The target is a BolA family transcriptional regulator from Enterobacterales.

Target sequence: MKNSEIQKLLMTSLPLDKVYVDSDDNHHFKIVAIGEIFNKLNYVQKQQLIYQPLAKYISDQTIHAVSIKTYTPKEWSYNKKLM

Starting antibody Fv: VH: QVQLQQSGPGLVKPSGTLSLTCAVSGASVSDIYWWSWVRQSPGRGLEWIGGIFGSESTNYSPSLKSRVTMSVDQPKNQFSLHLTSVTAADTAVYYCARFGPKSAYWGQGTLVTVSS VL: DIQLTQSPSSLSVSVGDRVTITCRASQAILVLLAWYQQKPGKAPKLLLYAADSLQSGVPSRFSGSGSGTDFTLTISSLQPEDFATYYCQHGNGFVFFGGGTKVEIK

Co-folded model of the target and the binder:
């Protein structure tokens, strides 16, 4: 599965502001999701939210593993200043 | 702007097949959203019938699954509903819709009456 | 299978009243709840998504709250154009609607 396909899937399935996807092998993906929705969720809920649209592809081995980081837009703005 | 225009007959005989089509403008039916059908009757409120995600995956309401098929016509930019073996209980206003995480677009609605 | 239970099923209210409508999900749905307004002879119109996010063009007198299983739609001061039926909705690949709340003039 391509990075752009995962990015599009997440952006059309969930009320997010931005998604970044990176992978070297099209099977193990690093996902950064940005959205105001994360103000309303705890850590476990944030993981569940992103995992839900991907669950089918993980169960059928199209996606082998994901690493999920989530930010509000405010947190993302602050994170960019530290880089 | 995304617009959904419905077409199809408003009268269907018992045991027949209800067939409706939704023409999409301002977007592609290949876009990976839920292209859905919803119906509404006085005794049932809004009832989701099913949907197509992009042009590939389908989900149907469990209660209607055995009688429902949905399809996409990419060249015409349309999607369609077929409900077989209809009875008077299938009389309702039928809507096509595109559901997204921050948006919803609806067709104008079609009253379908099941009557001899 | 998720059930959405709205209450009340109907309200009789006056212009200017504060209106509160509740929606309860049979299992936790995070904040993935939408609210729709429907007037007779028209398709539903999306008011809020993600429990409390206001759709473009929807007046600020509409607000939402809740997470998990319990959600609320509030109209802070009812206007004449707000007499309608209101529905909650959740989607997870399948779509579920509440039974509706009819808001009528007293």
């Amino acid at each position: 599965m391509k990075n752009s396909e995962i990015q599009k899937l997440l952006m059309t399935s969930l009320p997010l502001d931005k998604v970044y996807v990176d992978s070297d092998d099209n099977h193990h993906f690093k996902i950064v999701a940005i959205g105001e929705i994360f103000n309303k969720l705890n850590y476990v809920q944030k993981q569940q939210l992103i995992y839900q649209p991907l669950a089918k592809y993980i169960s059928d081995q199209t996606i082998h593993a994901v690493s999920i980081k989530t930010y509000t837009p405010k947190e993302w703005s602050y994170n960019k200043k530290l880089m | 702007q995304v617009q959904l225009q419905q077409s199809g007959p408003g009268l269907v005989k018992p045991s027949g097949t209800l067939s409706l089509t939704c023409a999409v403008s301002g977007a592609s039916v290949s876009d990976i959203y839920w292209w859905s059908w919803v119906r509404q009757s006085p005794g049932r409120g809004l009832e989701w019938i099913g949907g197509i995600f992009g042009s590939e995956s389908t989900n149907y309401s469990p209660s209607l699954k055995s009688r429902v098929t949905m399809s996409v016509d990419q060249p015409k930019n349309q999607f369609s509903l077929h409900l077989t073996s209809v009875t008077a209980a299938d009389t309702a206003v039928y809507y096509c819709a595109r559901f997204g995480p921050k948006s919803a677009y609806w067709g104008q609605g079609t009253l379908v009456t099941v009557s001899s | 299978d998720i059930q959405l239970t709205q209450s009340p099923s109907s309200l009789s209210v006056s212009v200017g009243d504060r209106v509160t409508i509740t929606c309860r999900a049979s299992q936790a749905i995070l904040v993935l709840l939408a609210w729709y307004q429907q007037k007779p002879g028209k398709a539903p119109k999306l008011l809020l998504y993600a429990a409390d996010s206001l759709q473009s063009g929807v007046p600020s007198r509409f607000s939402g709250s809740g997470s998990g299983t319990d959600f609320t739609l509030t109209i802070s001061s009812l206007q004449p154009e707000d007499f309608a039926t209101y529905y909650c909705q959740h989607g997870n690949g399948f779509v579920f609607f509440g039974g509706g709340t009819k808001v009528e003039i007293k």

All structures and binding changes here are computed rather than measured, and reflect how a prediction rates each variant's interface.

Round 1 makes the mutation L:L30N in CDR-L1 (H: and L: mark the heavy and light chains, target residues have no prefix, and each chain is numbered sequentially). With L:L30N in place, predicted binding falls. The leucine rests against target Q45 and L49, and asparagine trades that packing for a hydrogen bond to the Q45 backbone. Nonpolar contact seems to be worth more here than one polar bond. The starting design remains the parent sequence, the best so far, on which the next mutation is made.

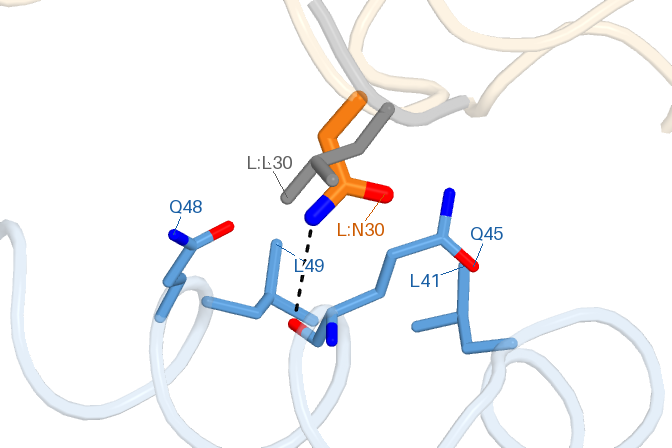
L:L30N is shown with the old side chain in gray, the new one in orange, and target L41, Q45, Q48 and L49 in blue. Throughout, dashed lines are the polar contacts of just the one model drawn; the text counts only contacts that most of the models share.

Round 2 tries L:S53G in CDR-L2. Honestly, the mutant looks like a wash in the prediction. Serine only grazes target K40, so little goes with its side chain. Nearby, L:V31 loses its packing with L41 and L:D52 its packing with K40, at no evident cost. The parent sequence stands.

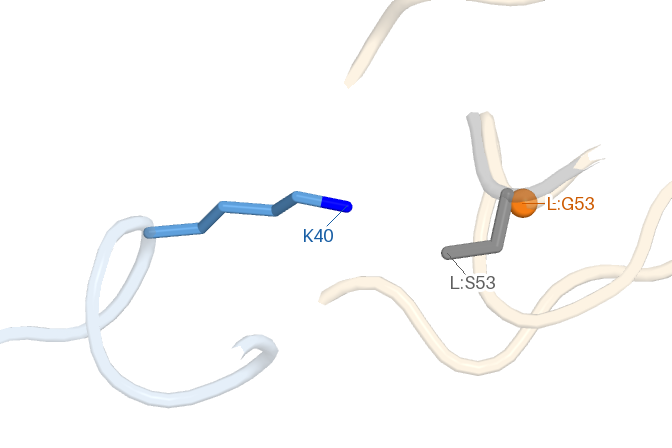
L:S53G is shown beside target K40.

Round 3 tests L:S53N, which leaves the modelled interaction undisturbed. Asparagine, like serine, just brushes K40, and the same two neighboring contacts disappear. The position appears to contribute little, and the serine stays.

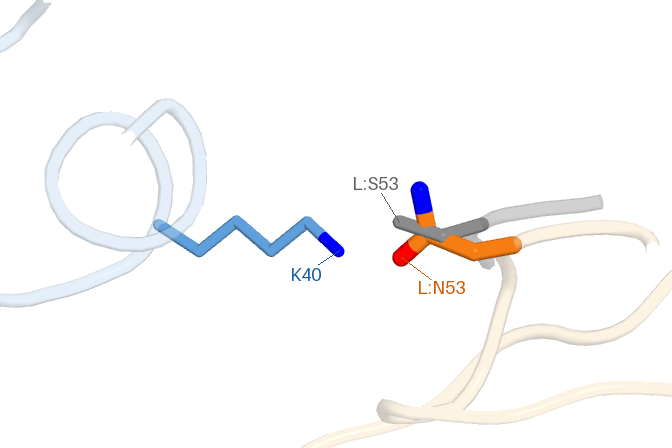
L:S53N is drawn with target K40.

Round 4 moves to CDR-L3. With L:F94P in place, predicted binding rises. Neither phenylalanine nor proline keeps a contact with the target, so the effect is probably indirect. L:N92 gains a hydrogen bond to the backbone of target S13, while L:V31 loses its contact with L41. Proline restricts the backbone and may hold the loop in a shape that presents L:N92 to the target. L:F94P joins the parent sequence.

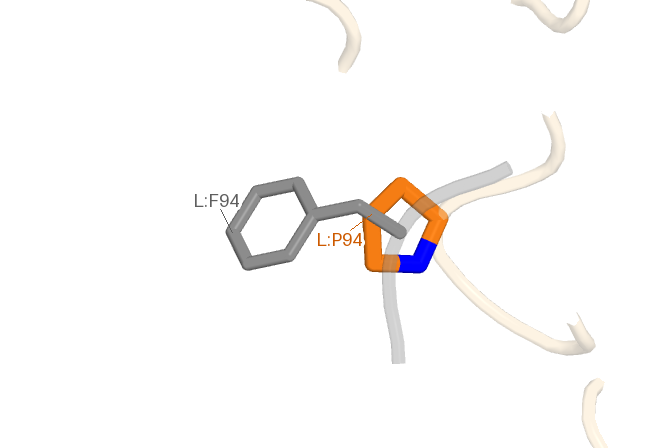
L:F94P is shown with no target residue near enough to draw.

Round 5 combines H:Y33F+L:Y49M. Honestly, this mutant looks like a large step backward in predicted binding. In the parent, H:Y33 of CDR-H1 lies against target T12, and the framework residue L:Y49 against P15. The variant cannot be placed reliably on the target, so there are no new contacts to read. Losing the hydroxyl at one site, the aromatic ring at the other, or both could be responsible. Neither mutation is kept.

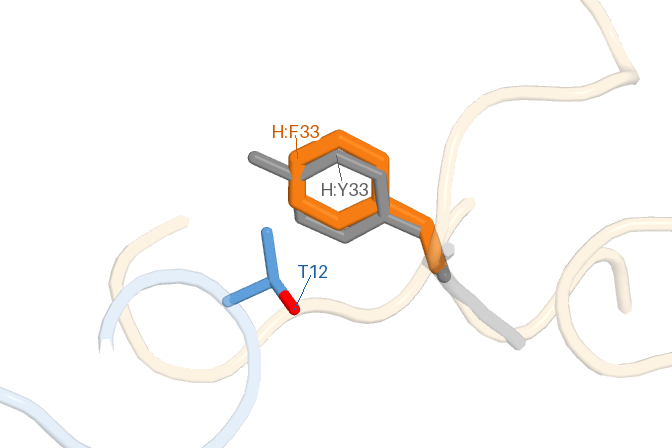
H:Y33F is shown near target T12, with the variant laid onto the parent's pose.

Round 6 turns to CDR-H3. Due to H:P101E, the predicted interaction is severely undermined. The proline nestles against target T12, S13, L14 and P15, where a helix gives way to a loop. With glutamate, no trustworthy binding arrangement emerges. A compact, rigid ring probably fits this surface in a way that a flexible, charged chain cannot. The proline stays.

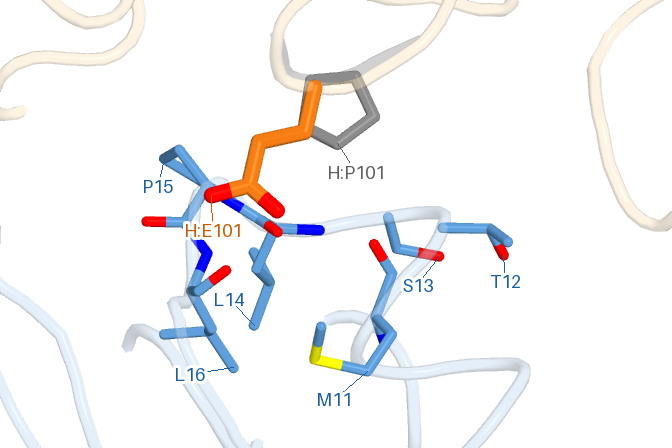
H:P101E is overlaid on the parent's pose beside target residues M11 through L16.

Round 7 changes both neighbors of that proline. With H:G100W+H:K102D in place, computed binding falls sharply, and the position of the antibody becomes uncertain. The parent's lysine lies against target P15, hydrogen bonds to the L16 backbone and forms a salt bridge with D17. Aspartate is shorter and would be expected to repel D17. Tryptophan, meanwhile, adds great bulk where glycine skims T12. The two effects cannot be separated here, and the pair is dropped.

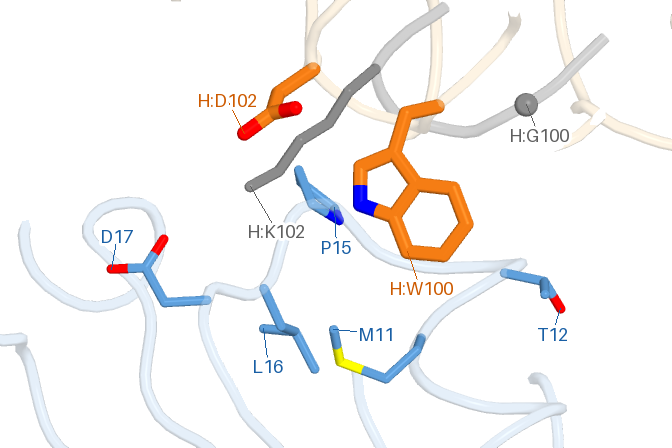
H:G100W+H:K102D is shown with target M11, T12, P15, L16 and D17.

Round 8 makes H:G100A alone. Honestly, the modelled mutant looks like a wash. The faint contact with T12 disappears, apparently without consequence. Glycine is therefore not essential, although room for a methyl group says little about room for tryptophan. The parent sequence is unchanged.

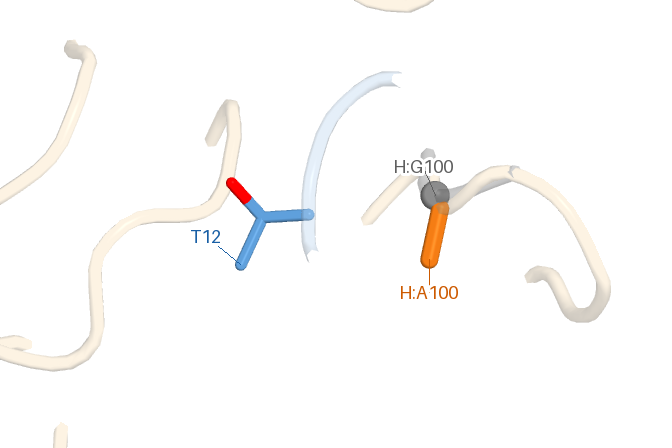
H:G100A is drawn next to target T12.

Round 9 alters CDR-H1. Due to H:I32Q+H:Y33N, the predicted interaction is undermined. Glutamine preserves both the isoleucine's packing against target K8 and its backbone hydrogen bond to T12. Asparagine, however, hardly reaches T12, which the tyrosine covered. That points to the lost ring as a likely cause, though neither mutation is tested alone. Both are discarded.

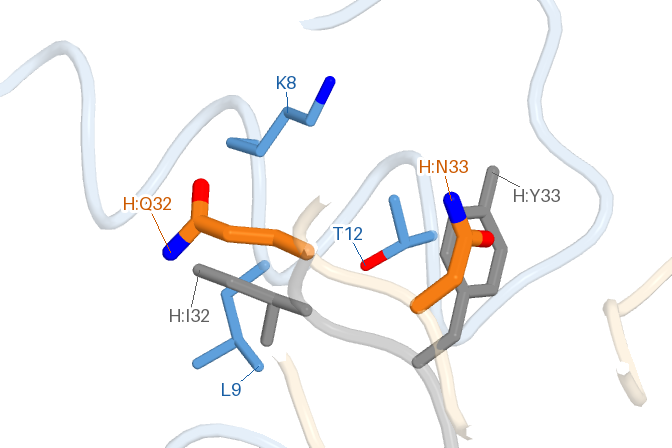
H:I32Q+H:Y33N is shown against target K8, L9 and T12.

Round 10 returns to CDR-H3. With H:P101R in place, predicted binding falls steeply. The proline's fit along T12 to P15 again gives way to a complex too uncertain to interpret. Since opposite charges fare alike, the likely problem is the loss of proline's shape and rigidity, or the burial of any charge here. The parent sequence keeps H:P101.

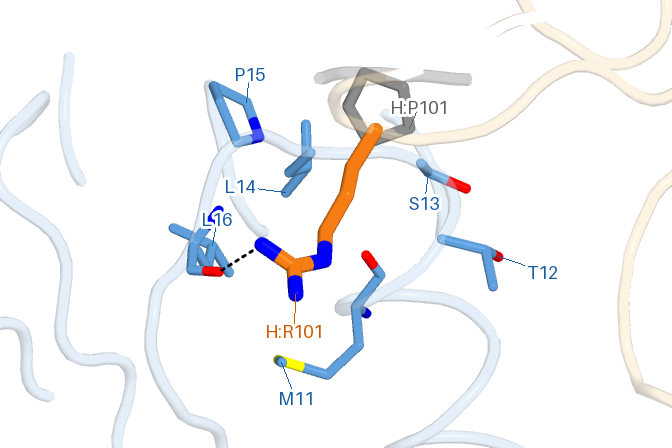
H:P101R is shown with the target stretch from M11 to L16.

Round 11 pairs H:F53H+L:L30A. Honestly, this mutant looks like a step backward in the prediction. H:F53 in CDR-H2 leans on target L9, a contact that histidine does not maintain. Alanine gives up the leucine's packing with Q45 and L49 and only grazes L41. Both changes remove hydrophobic contact, so either may contribute, and the light chain loss echoes round 1. The pair is set aside.

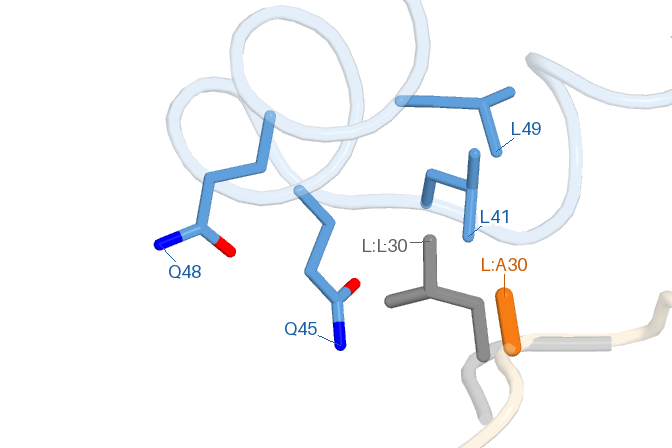
L:L30A is drawn with target L41, Q45, Q48 and L49.

Round 12 changes CDR-H1 and CDR-L1 together. Due to H:I32Y+L:V31L, the modelled interaction is reinforced. Where the parent's isoleucine packs only against target K8, tyrosine spreads along the helix over E5, K8, L9 and T12, keeping the backbone hydrogen bond to T12. Leucine retains the valine's contacts with I37 and K40 and also reaches L41. The added packing plausibly outweighs the loss of a hydrogen bond from the L:A50 backbone to K40, but the credit cannot be divided. Both mutations enter the parent sequence.

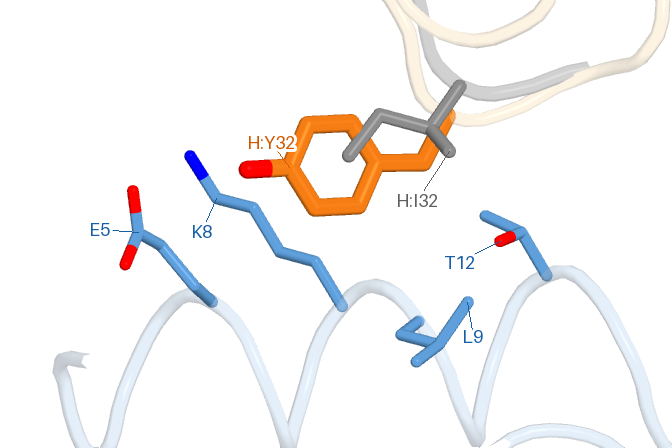
H:I32Y is shown alongside target E5, K8, L9 and T12.

Round 13 isolates the CDR-H3 lysine. With H:K102A in place, predicted binding falls a long way, and no dependable pose is found. Alanine cannot reproduce the lysine's reach across P15 to the L16 backbone and D17. Simply trimming this side chain is enough to do the damage, without any charge reversal, which suggests that it is an anchor. The lysine stays.

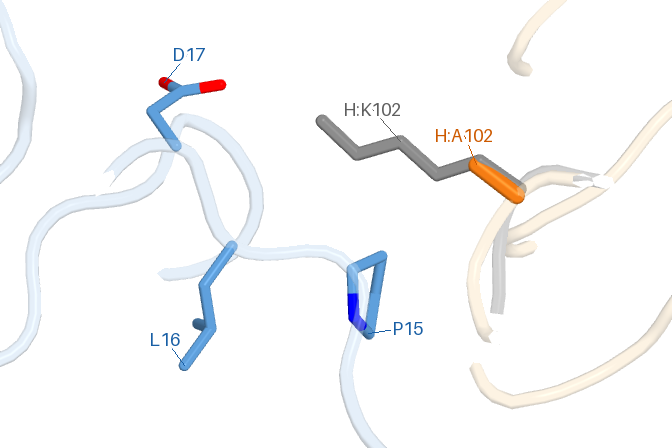
H:K102A is laid onto the parent's pose near target P15, L16 and D17.

Round 14 tries H:S55G in CDR-H2. Honestly, the computed result looks like a wash. Neither serine nor glycine has a lasting contact with the target, so the interface has little to gain or lose. The mutation is not carried forward.

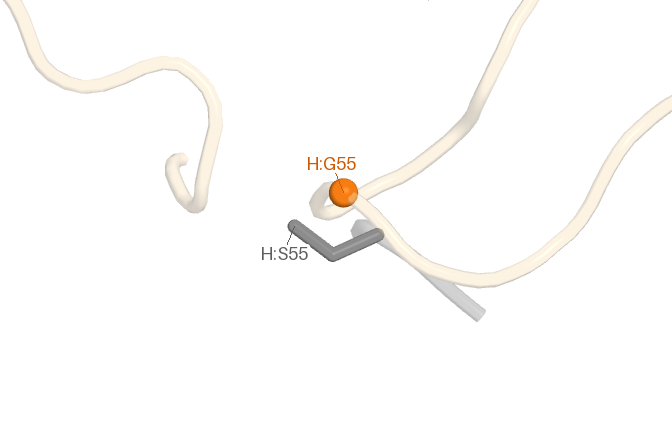
H:S55G is shown with no target residue within drawing range.

Round 15 involves both chains. Due to H:K102E+L:L30W, the predicted interaction is badly undermined, leaving no reliable picture of the complex. Glutamate puts a negative charge where lysine paired with target D17. Tryptophan may crowd the site where leucine now meets Q45, Q48 and L49. Given round 13, losing the lysine could explain the whole result, so we learn little about the tryptophan. The parent sequence stands.

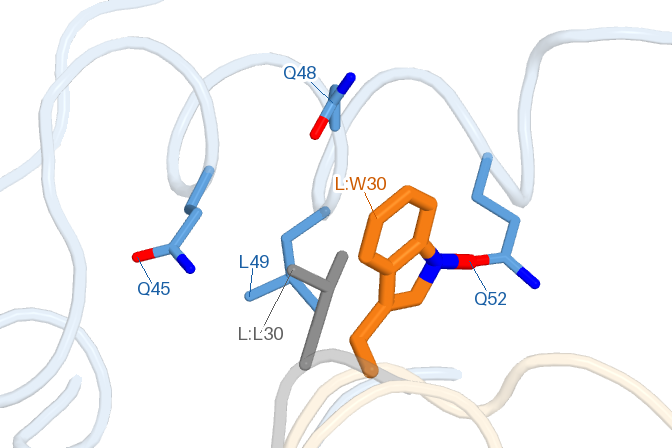
L:L30W is drawn among target Q45, Q48, L49 and Q52.

Round 16 changes adjacent residues in CDR-L1. With L:L31R+L:L32T in place, modelled binding falls sharply. Arginine still lies against target I37, K40 and L41, but brings its positive charge close to that of K40. Threonine loses the leucine's packing with P15 and scarcely meets L49. Charge repulsion and lost hydrophobic contact are both plausible causes, and neither mutation is kept.

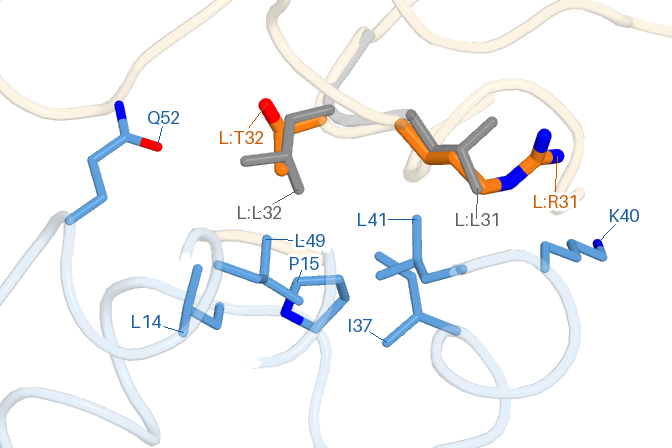
L:L31R+L:L32T is shown with target residues including P15, I37, K40, L41 and L49.

Round 17 tests L:L32Y alone. Honestly, the mutant looks like a major step backward in predicted binding. Leucine bridges target P15 and L49, whereas the tyrosine variant has no convincing placement. The ring may be too large for the space. Together with the threonine variant, this hints at a site that is selective for both size and nonpolar character. The leucine stays.

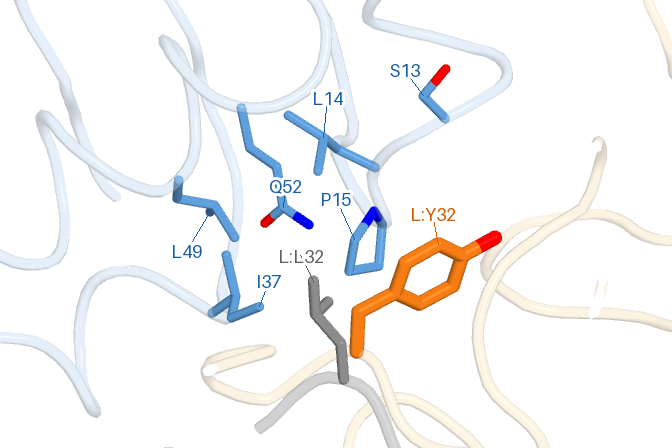
L:L32Y is drawn with target S13, L14, P15, I37, L49 and Q52.

Round 18 revisits CDR-L2. Due to L:D52L+L:S53T, the predicted interaction is reinforced. The aspartate's salt bridge with target K40 is replaced by leucine packing against the same residue. Threonine, like the parent's serine, makes no stable contact, and elsewhere H:K102 gains packing with L16. Lysine has a long hydrocarbon stem, and covering it may be worth more than a salt bridge that competes with water, although the two mutations are not tested separately. Both are kept.

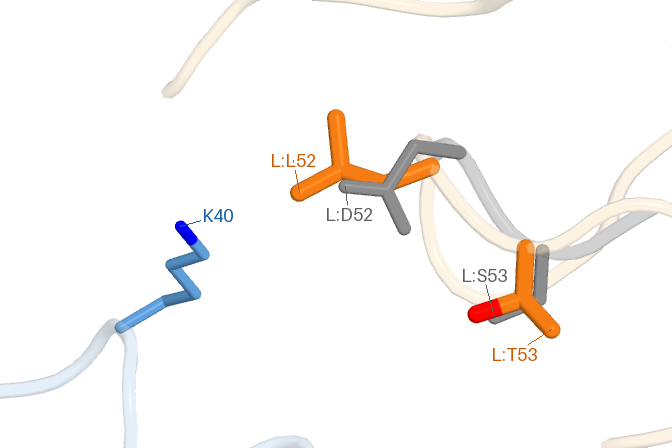
L:D52L+L:S53T is shown beside target K40.

The best design overall carries H:I32Y+L:V31L+L:D52L+L:S53T+L:F94P. It is predicted to bind far better than the starting antibody, and its interface is modelled with confidence.

Final design: VH: QVQLQQSGPGLVKPSGTLSLTCAVSGASVSDYYWWSWVRQSPGRGLEWIGGIFGSESTNYSPSLKSRVTMSVDQPKNQFSLHLTSVTAADTAVYYCARFGPKSAYWGQGTLVTVSS VL: DIQLTQSPSSLSVSVGDRVTITCRASQAILLLLAWYQQKPGKAPKLLLYAALTLQSGVPSRFSGSGSGTDFTLTISSLQPEDFATYYCQHGNGPVFFGGGTKVEIK

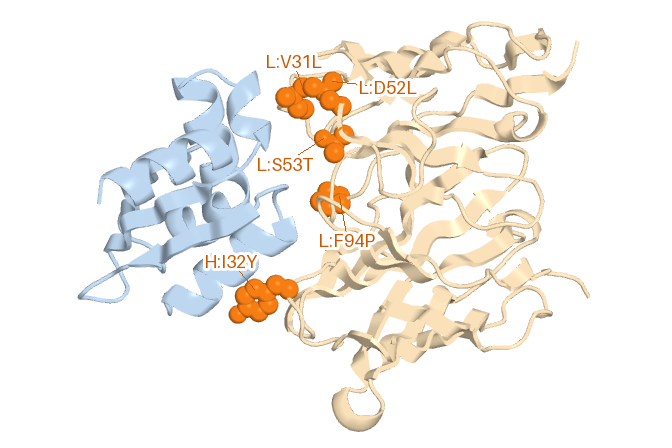
The whole final complex is shown with the target in pale blue, the binder in pale orange, and the side chains that differ from the start as orange spheres.

For this target, the predictions favor a CDR-H3 that keeps two residues: the compact H:P101 against target T12 to P15, and the long, positive H:K102 reaching L16 and D17. Along the helix from E5 to T12, they favor aromatic side chains, as in H:Y32 and H:Y33, though that evidence comes from paired mutations.

On the light chain, they favor medium-sized nonpolar side chains: L:L30 against Q45, Q48 and L49, L:L31 against I37, K40 and L41, L:L32 between P15 and L49, and L:L52 along K40. L:P94 appears to help from outside the interface, perhaps by positioning L:N92 at the S13 backbone. Small changes at H:S55, H:G100 and L:S53 make little predicted difference on their own.

The changes to avoid are a charged residue in place of H:P101, removal or reversal of the H:K102 charge, and a bulky ring in place of L:L32. Smaller or more polar replacements for the CDR-L1 leucines are also disfavored, as probably are a positive charge beside K40 and replacement of H:Y33 or L:Y49. The two salt bridges call for different treatment: the predictions favor keeping the lysine that pairs with D17, while the bridge to K40 can give way to nonpolar packing.